Scientist: The target is a DUF2290 domain-containing protein from Bacillales, possibly a single domain of it. Our nanobody faces a site formed largely by an N-terminal helix and nearby loops.

Target: MTISPAKIFIDYKDAKKILKQLEISFIEEKEKATSLRKSDLTKEFITHSYKNDYRNTYRIARENLDYNLLIEEDGSIFQFGYELDGNEKICDLRYAYYEAPSIQVSYEEYLHDLELNIEECGEVFFEEYSQALSEGELKKNVTSVRYDFSIEHRQELIHPVSHIHIGQQNDIRIPVSFIMTPKNFVAFIVRHIYWNKWRIGMIDPHFREDYLSSYSTGEVMGSVLFSAEEKRDLCFKFNV

Starting nanobody: EVQLVESGGGLVQAGGSLRLSCVASGITIRGSLLAWYRQPPGNERDWVATIQLDEKYYADSVKGRFTVSRDNAKNTLYLQMNSLEPEDTATYYCWDDRSDIWGQGTLVTVSS

Co-folded model of the target and the binder:
């Protein structure tokens, strides 16, 4: 494969432009902004990400700052990571999106809902606000999306080398006929999970072209990684 | 001990050129993902350029004016800066992804 750490790094920077064009505000974790190594995720997060424990998985990610981007309006997080083999070649990619499991409000919104404002109150109610966030009603439906690329775990047709996993505690593995980049993953997320903002953004010809061209950054896999038989399966395709 | 040391900064007039160096010790830069960042006075650190093997990428603000390169024999990363503008005034840092180590920075001041 020809995708390199440098390519992933620059493509991650371009992926943020998609979010900005759709006016999806985010906070970037500074230590994760310069390094996209998968080893930067804490062991605590990795352990919970394989368990039947979505709420704790999300909470741990937030507490340990195990994210690259935090979406301000809804508390959702993005993760991007790669691993290298002994020859400094990418052997593993993992991009993830986790929806916050509870309704997220800002301190200013919290005060506003109580008919107060920050100018009158300052931080007086911050402890009560923090308690209300921790006790917030759980959403009945939460979405998590993970893209995996792993040569080590490939089993032809059964465990595609490149696939999308939706939700937790299931065996969904949607084959992907190409190696995704961070820009491809963010484009997928905004198209589907931020549909209203994406639909409005598509009115603008500049955004439309940027979005459609985002799929050109993926890498087509050769027959060793994606067989003729795998091409016949239903999969997410790069080009037609 | 792993260490990155920048040099080559200084005062230069607009339109001029400078070449920054970043000498690595305790690690080899061959094959590493290396980058230049800059921090303008009173502002956050901004990405400038990235190099890995034969791949080179640049921020839009410097594309066509700056060139990143390396010398594996000297274990040194370079940034050639041409057509400098006052907006290029900053402390310039090199960074190595493998070690996640930053240099201490070299100041570039571009006068009008």
């Amino acid at each position: 494969m020809t995708i390199s750490p440098a390519k992933i790094f620059i493509d991650y920077k371009d992926a943020k432009k998609i979010l900005k064009q759709l006016e999806i505000s985010f906070i970037e974790e500074k230590e994760k902004a310069t390094s996209l190594r998968k080893s930067d995720l804490t062991k605590e997060f990795i352990t919970h990400s394989y368990k039947n424990d979505y709420r704790n998985t999300y909470r741990i990610a937030r507490e340990n700052l195990d994210y690259n981007l935090l979406i301000e309006e809804d508390g959702s997080i993005f993760q991007f990571g790669y691993e290298l083999d002994g020859n400094e070649k990418i052997c593993d990619l993992r991009y993830a999106y986790y929806e916050a499991p509870s309704i997220q409000v800002s301190y200013e919104e919290y005060l506003h809902d109580l008919e107060l404002n920050i100018e009158e109150c300052g931080e007086v109610f911050f402890e009560e606000y923090s308690q209300a966030l921790s006790e917030g009603e759980l959403k009945k439906n939460v979405t998590s999306v993970r893209y995996d690329f792993s040569i080590e775990h490939r089993q032809e047709l059964i465990h595609p080398v490149s696939h999308i996993h939706i939700g937790q505690q299931n065996d969904i593995r949607i084959p992907v006929s190409f190696i995704m980049t961070p820009k491809n993953f963010v484009a997928f997320i905004v198209r589907h999970i931020y549909w209203n903002k994406w639909r409005i953004g598509m009115i603008d010809p500049h955004f439309r072209e940027d979005y459609l061209s985002s799929y050109s950054t993926g890498e087509v896999m050769g027959s060793v990684l994606f067989s003729a038989e795998e091409k016949r399966d239903l999969c997410f395709k790069f080009n037609v | 001990e792993v260490q990155l040391v920048e040099s080559g900064g200084g005062l230069v007039q607009a339109g001029g050129s400078l070449r920054l160096s970043c000498v690595a010790s305790g690690i080899t830069i061959r094959g590493s993902l290396l980058a230049w960042y800059r921090q303008p006075p009173g502002n956050e650190r901004d990405w400038v350029a990235t190099i890995q093997l034969d791949e080179k990428y640049y921020a839009d603000s410097v594309k066509g004016r700056f060139t990143v390169s390396r010398d594996n024999a000297k274990n040194t990363l370079y940034l050639q800066m041409n057509s400098l503008e006052p907006e290029d005034t900053a402390t310039y840092y090199c960074w190595d992804d493998r070690s996640d180590i930053w240099g201490q920075g070299t100041l570039v001041t571009v006068s009008s």

Colleague: The structures and all effects on binding are computed predictions, not measurements. Numbering runs sequentially along each chain, without an antibody scheme.

Scientist: The starting nanobody is our working design. Its Ser99, in CDR3, has no steady contact with the target. What does S99N do?

Colleague: Computed binding is essentially unchanged. Asparagine finds no lasting partner either, which probably explains why it is tolerated. We keep serine.

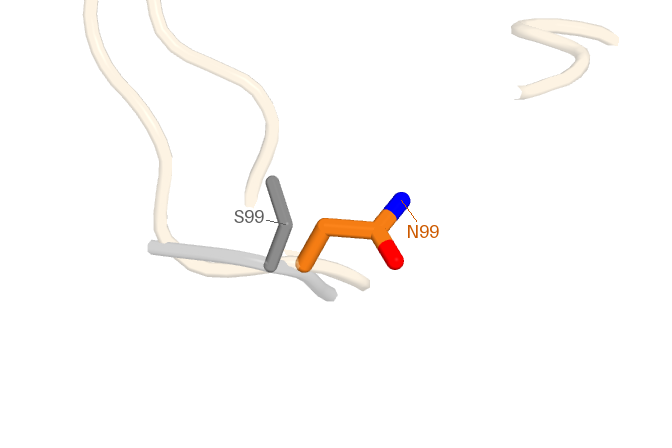
S99N, with no target residue near enough to draw; close-ups show the old side chain in gray, the new one in orange and target residues in blue. Each close-up shows one of several predicted models, with close polar atoms joined by dashes; the text counts only contacts that most of the models share.

Scientist: Leu33 in CDR1 rests against the target's Pro5 and Ala6. How does L33N fare?

Colleague: The modelled interaction gets much weaker, and the variant has no reliable pose. A polar amide likely suits this nonpolar patch of helix poorly.

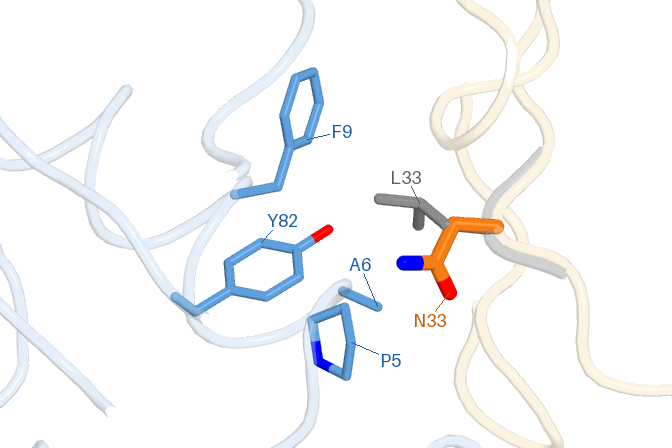
L33N overlaid on the earlier design's pose, with target Pro5, Ala6, Phe9 and Tyr82.

Scientist: Arg98 in CDR3 forms a salt bridge with target Glu88. What about R98D?

Colleague: Computed binding goes down. The variant's placement is uncertain, but reversing the charge would remove that bridge and could repel Glu88.

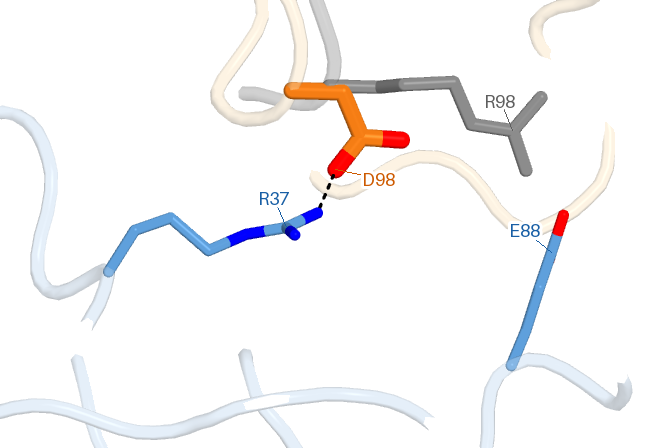
R98D with target Arg37 and Glu88.

Scientist: And Y57M? That CDR2 tyrosine lies against target Ala6 and Ile10.

Colleague: It is predicted to be very damaging, with no dependable pose. Flexible methionine may be unable to cover the helix as a flat, rigid ring does.

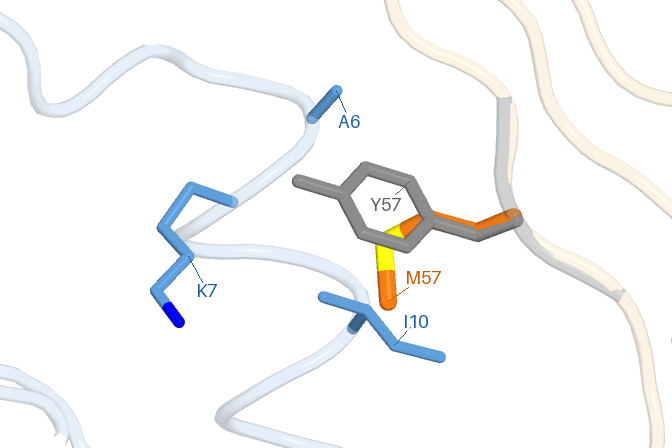
Y57M overlaid on the earlier design's pose, with target Ala6, Lys7 and Ile10.

Scientist: Back at the binder's Leu33, against target Pro5 and Ala6, what does L33F do?

Colleague: Computed binding goes up, and this becomes the working design. Phenylalanine keeps both contacts and also reaches target Phe9, although binder Trp47 loses Phe9 and binder Gln52 loses Pro5. Taken with the asparagine result, this suggests the patch favors a large nonpolar surface.

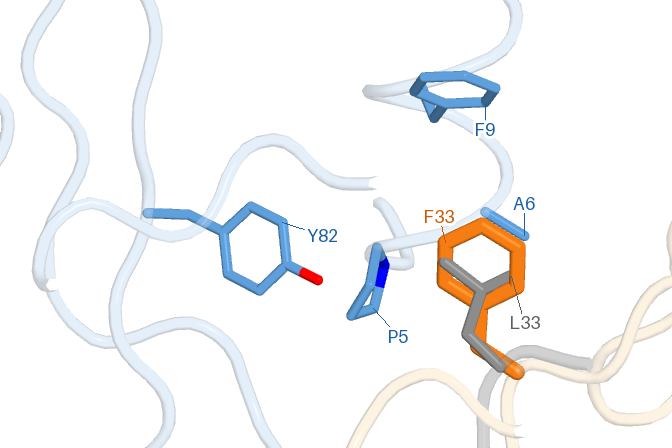
L33F with target Pro5, Ala6, Phe9 and Tyr82.

Scientist: Thr50 in CDR2 now only grazes target Ala6. How does T50I compare?

Colleague: It is computed to be strongly unfavorable, and no clear pose emerges. Isoleucine may crowd the space beside the helix, or threonine's hydroxyl may matter.

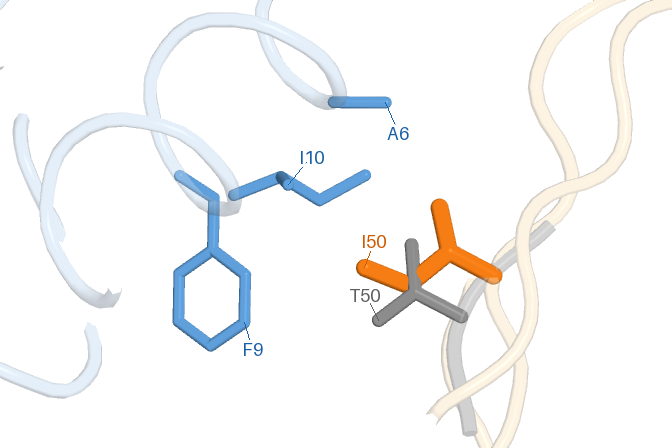
T50I with target Ala6, Phe9 and Ile10.

Scientist: Ser32 in CDR1 makes no consistent target contact. What happens with S32A?

Colleague: The modelled interaction gets stronger, so S32A joins L33F in the working design. Alanine has no steady contact either, though binder Arg98 now leans on target Arg37. The contacts don't readily explain the gain; an effect on loop shape is possible.

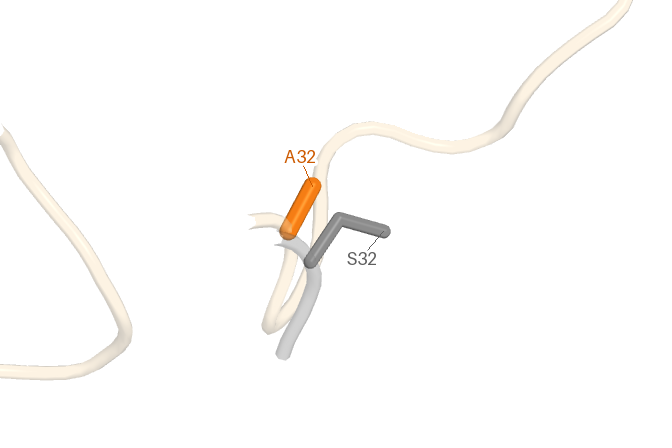
S32A, with no target residue close enough to show.

Scientist: With the binder's Arg98 now lying against target Arg37, what does R98Y give?

Colleague: Computed binding drops sharply. The variant can't be placed with confidence, but a neutral ring may be a poor substitute for a flexible, positive side chain.

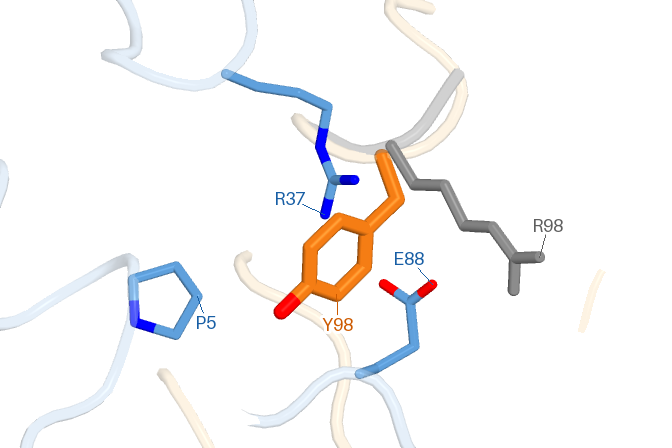
R98Y overlaid on the earlier design's pose, with target Pro5, Arg37 and Glu88.

Scientist: Glu55 in CDR2 hydrogen-bonds to target Ser4. What about E55Y?

Colleague: That replacement is expected to hurt badly, and it leaves the pose unresolved. Tyrosine probably cannot reproduce the carboxylate's hydrogen bond at the start of the helix.

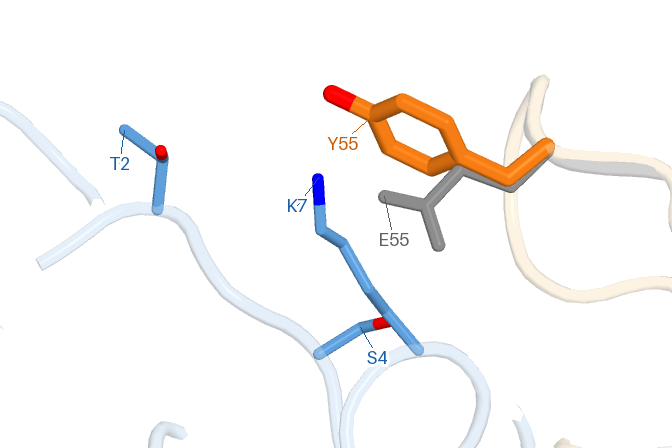
E55Y overlaid on the earlier design's pose, with target Thr2, Ser4 and Lys7.

Scientist: Gln52, also in CDR2, touches target Ser4 and Ala6 and hydrogen-bonds to the Ala6 backbone. How does Q52L do?

Colleague: The modelled interaction becomes far weaker, with no trustworthy pose. Leucine's side chain cannot make a hydrogen bond, so losing that backbone link is the likely cause.

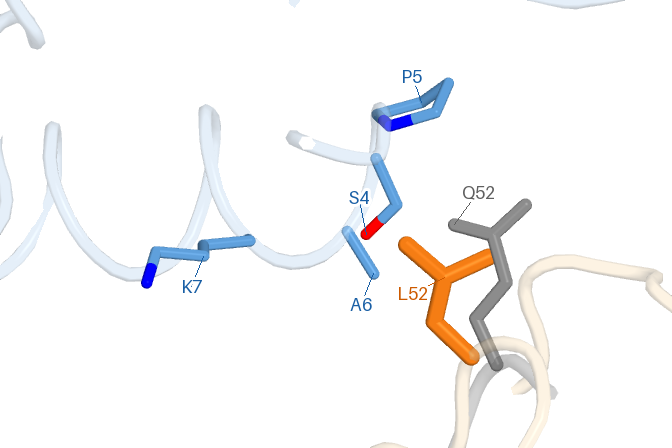
Q52L overlaid on the earlier design's pose, with target Ser4, Pro5, Ala6 and Lys7.

Scientist: Asp97 in CDR3 hydrogen-bonds to target Ser35 and sits against Arg37, forming a salt bridge with it. What follows from D97Y?

Colleague: A large fall in computed binding. Tyrosine touches target Ser35, Arg37, Tyr82 and Leu84, hydrogen-bonds to the Ser35 backbone, and bonds to Arg37 through its own backbone. Binder Gln52 also regains target Pro5. However, the salt bridge to Arg37 goes, as do binder Arg98's contact with Arg37 and binder Asp100's bridge to target Lys38. Added packing apparently cannot make up for charge pairing on this basic loop.

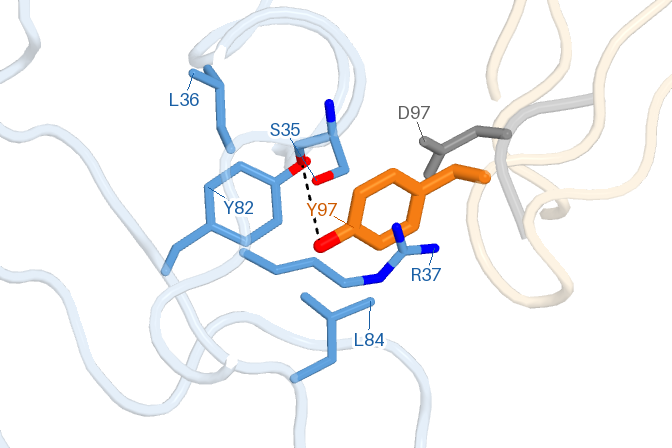
D97Y with target Ser35, Leu36, Arg37, Tyr82 and Leu84.

Scientist: Trp95 in CDR3 covers target Thr34 and Ser35. What does W95Y do?

Colleague: It is predicted to be highly damaging, and the variant lacks a settled pose. Being aromatic seems insufficient here; tryptophan's larger double ring may be needed to span the loop.

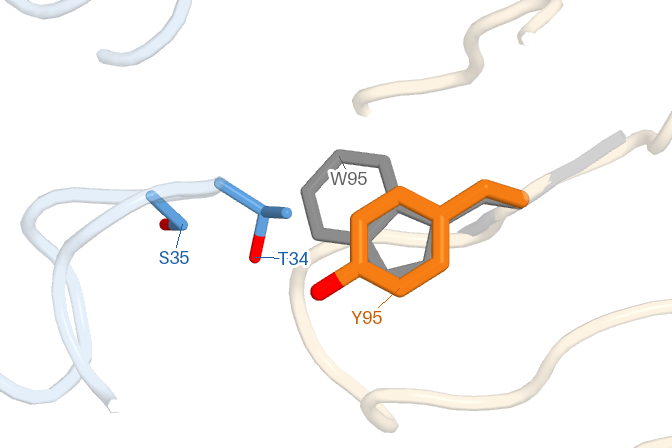
W95Y overlaid on the earlier design's pose, with target Thr34 and Ser35.

Scientist: And R98M, replacing the binder arginine that rests on target Arg37?

Colleague: Computed binding goes down steeply, without a reliable pose. Methionine is long and flexible too, which suggests arginine's charged tip matters.

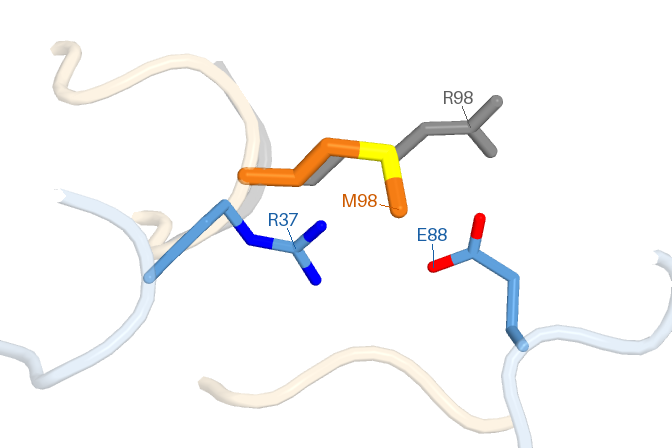
R98M overlaid on the earlier design's pose, with target Arg37 and Glu88.

Scientist: Asp100 in CDR3 lies against target Lys38 and forms a salt bridge with it. How does D100E fare?

Colleague: It is computed to be very unfavorable. Glutamate loses the bridge and sits near the target's negatively charged Asp40. Binder Asp97 gains a hydrogen bond to target Tyr82, while binder Arg98 loses target Arg37. One extra methylene seems to carry the charge from an attractive spot to a repulsive one.

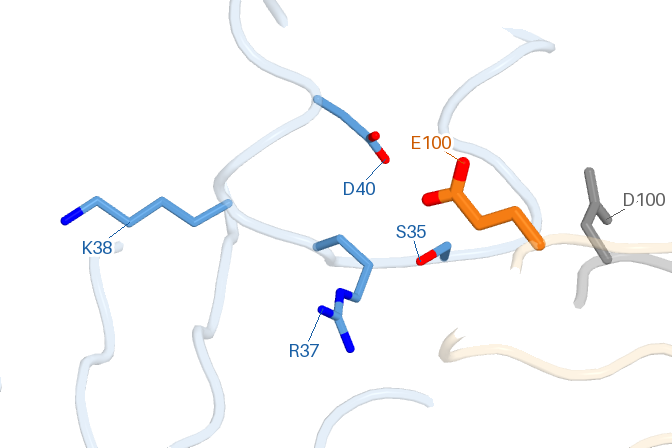
D100E with target Ser35, Arg37, Lys38 and Asp40.

Scientist: What about R98L, where the binder's arginine meets target Arg37?

Colleague: The modelled interaction is much weaker, and the placement is uncertain. Aspartate, tyrosine, methionine and leucine all lack the positive charge, so attraction to target Glu88 may contribute, although the working design's contacts no longer show that bridge.

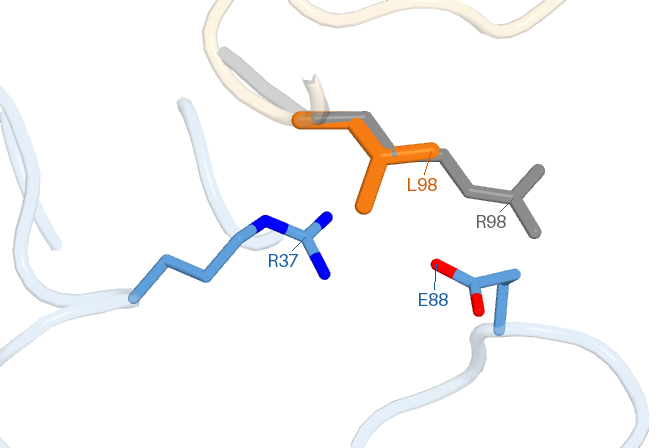
R98L overlaid on the earlier design's pose, with target Arg37 and Glu88.

Scientist: The binder's Thr50 lightly brushes target Ala6 and Ile10. What does T50V do?

Colleague: It is expected to hurt. Valine and binder Trp47 both pick up target Phe9, and binder Tyr57 gains Ala6. But binder Gln52 no longer packs against Ala6, nor binder Asp97 against Arg37, and binder Asp100 loses its bridge to Lys38. Valine is about threonine's size, so the hydroxyl may matter, with isoleucine's extra bulk perhaps explaining its larger penalty.

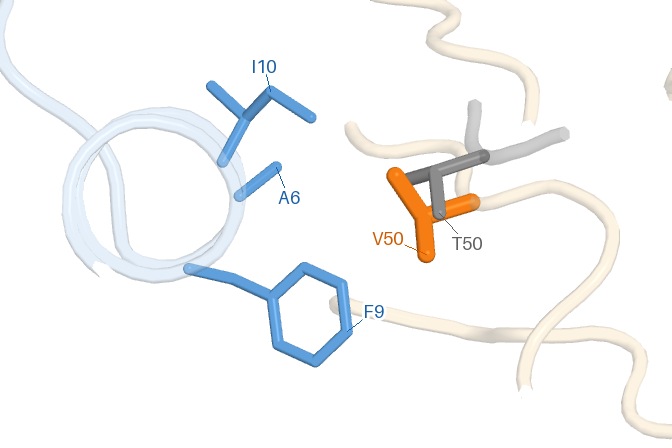
T50V with target Ala6, Phe9 and Ile10.

Scientist: Which design comes out best overall?

Colleague: The one carrying S32A and L33F. Its computed binding is far above that of the starting nanobody, and its interface is predicted with moderate confidence.

Its sequence: EVQLVESGGGLVQAGGSLRLSCVASGITIRGAFLAWYRQPPGNERDWVATIQLDEKYYADSVKGRFTVSRDNAKNTLYLQMNSLEPEDTATYYCWDDRSDIWGQGTLVTVSS

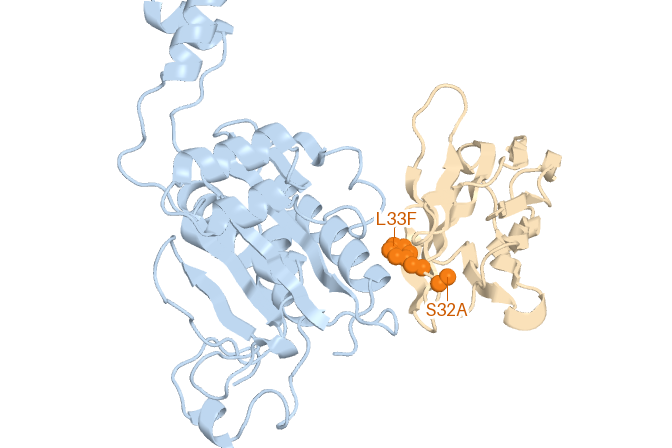
The whole final complex, with the target in pale blue, the binder in pale orange and the S32A and L33F side chains as orange spheres.

Scientist: So what does this target want from a binder?

Colleague: Along the target helix, the predictions favor aromatic side chains: Phe33 over Pro5, Ala6 and Phe9, and Tyr57 against Lys7 and Ile10. At the helix's start they favor hydrogen bonds, from binder Gln52 to the Ala6 backbone and from binder Glu55 to Ser4. In the framework, Trp47 touches target Ile10 and Lys13, and Asp60 pairs with Lys17, though no replacement tests either.

On the target loop, they favor the binder's broad Trp95 over Thr34 and Ser35, the short acids Asp97 and Asp100 paired with Arg37 and Lys38, and arginine at binder position 98. Binder Ala32 and Thr50 are preferred despite little direct contact.

They argue against a small polar residue at 33, nonpolar replacements at 50 or 52, tyrosine in place of the acids at 55 or 97, and giving up Tyr57, Trp95 or Arg98. Even lengthening Asp100 is predicted to be costly, so where a charge sits appears to matter as well as its sign.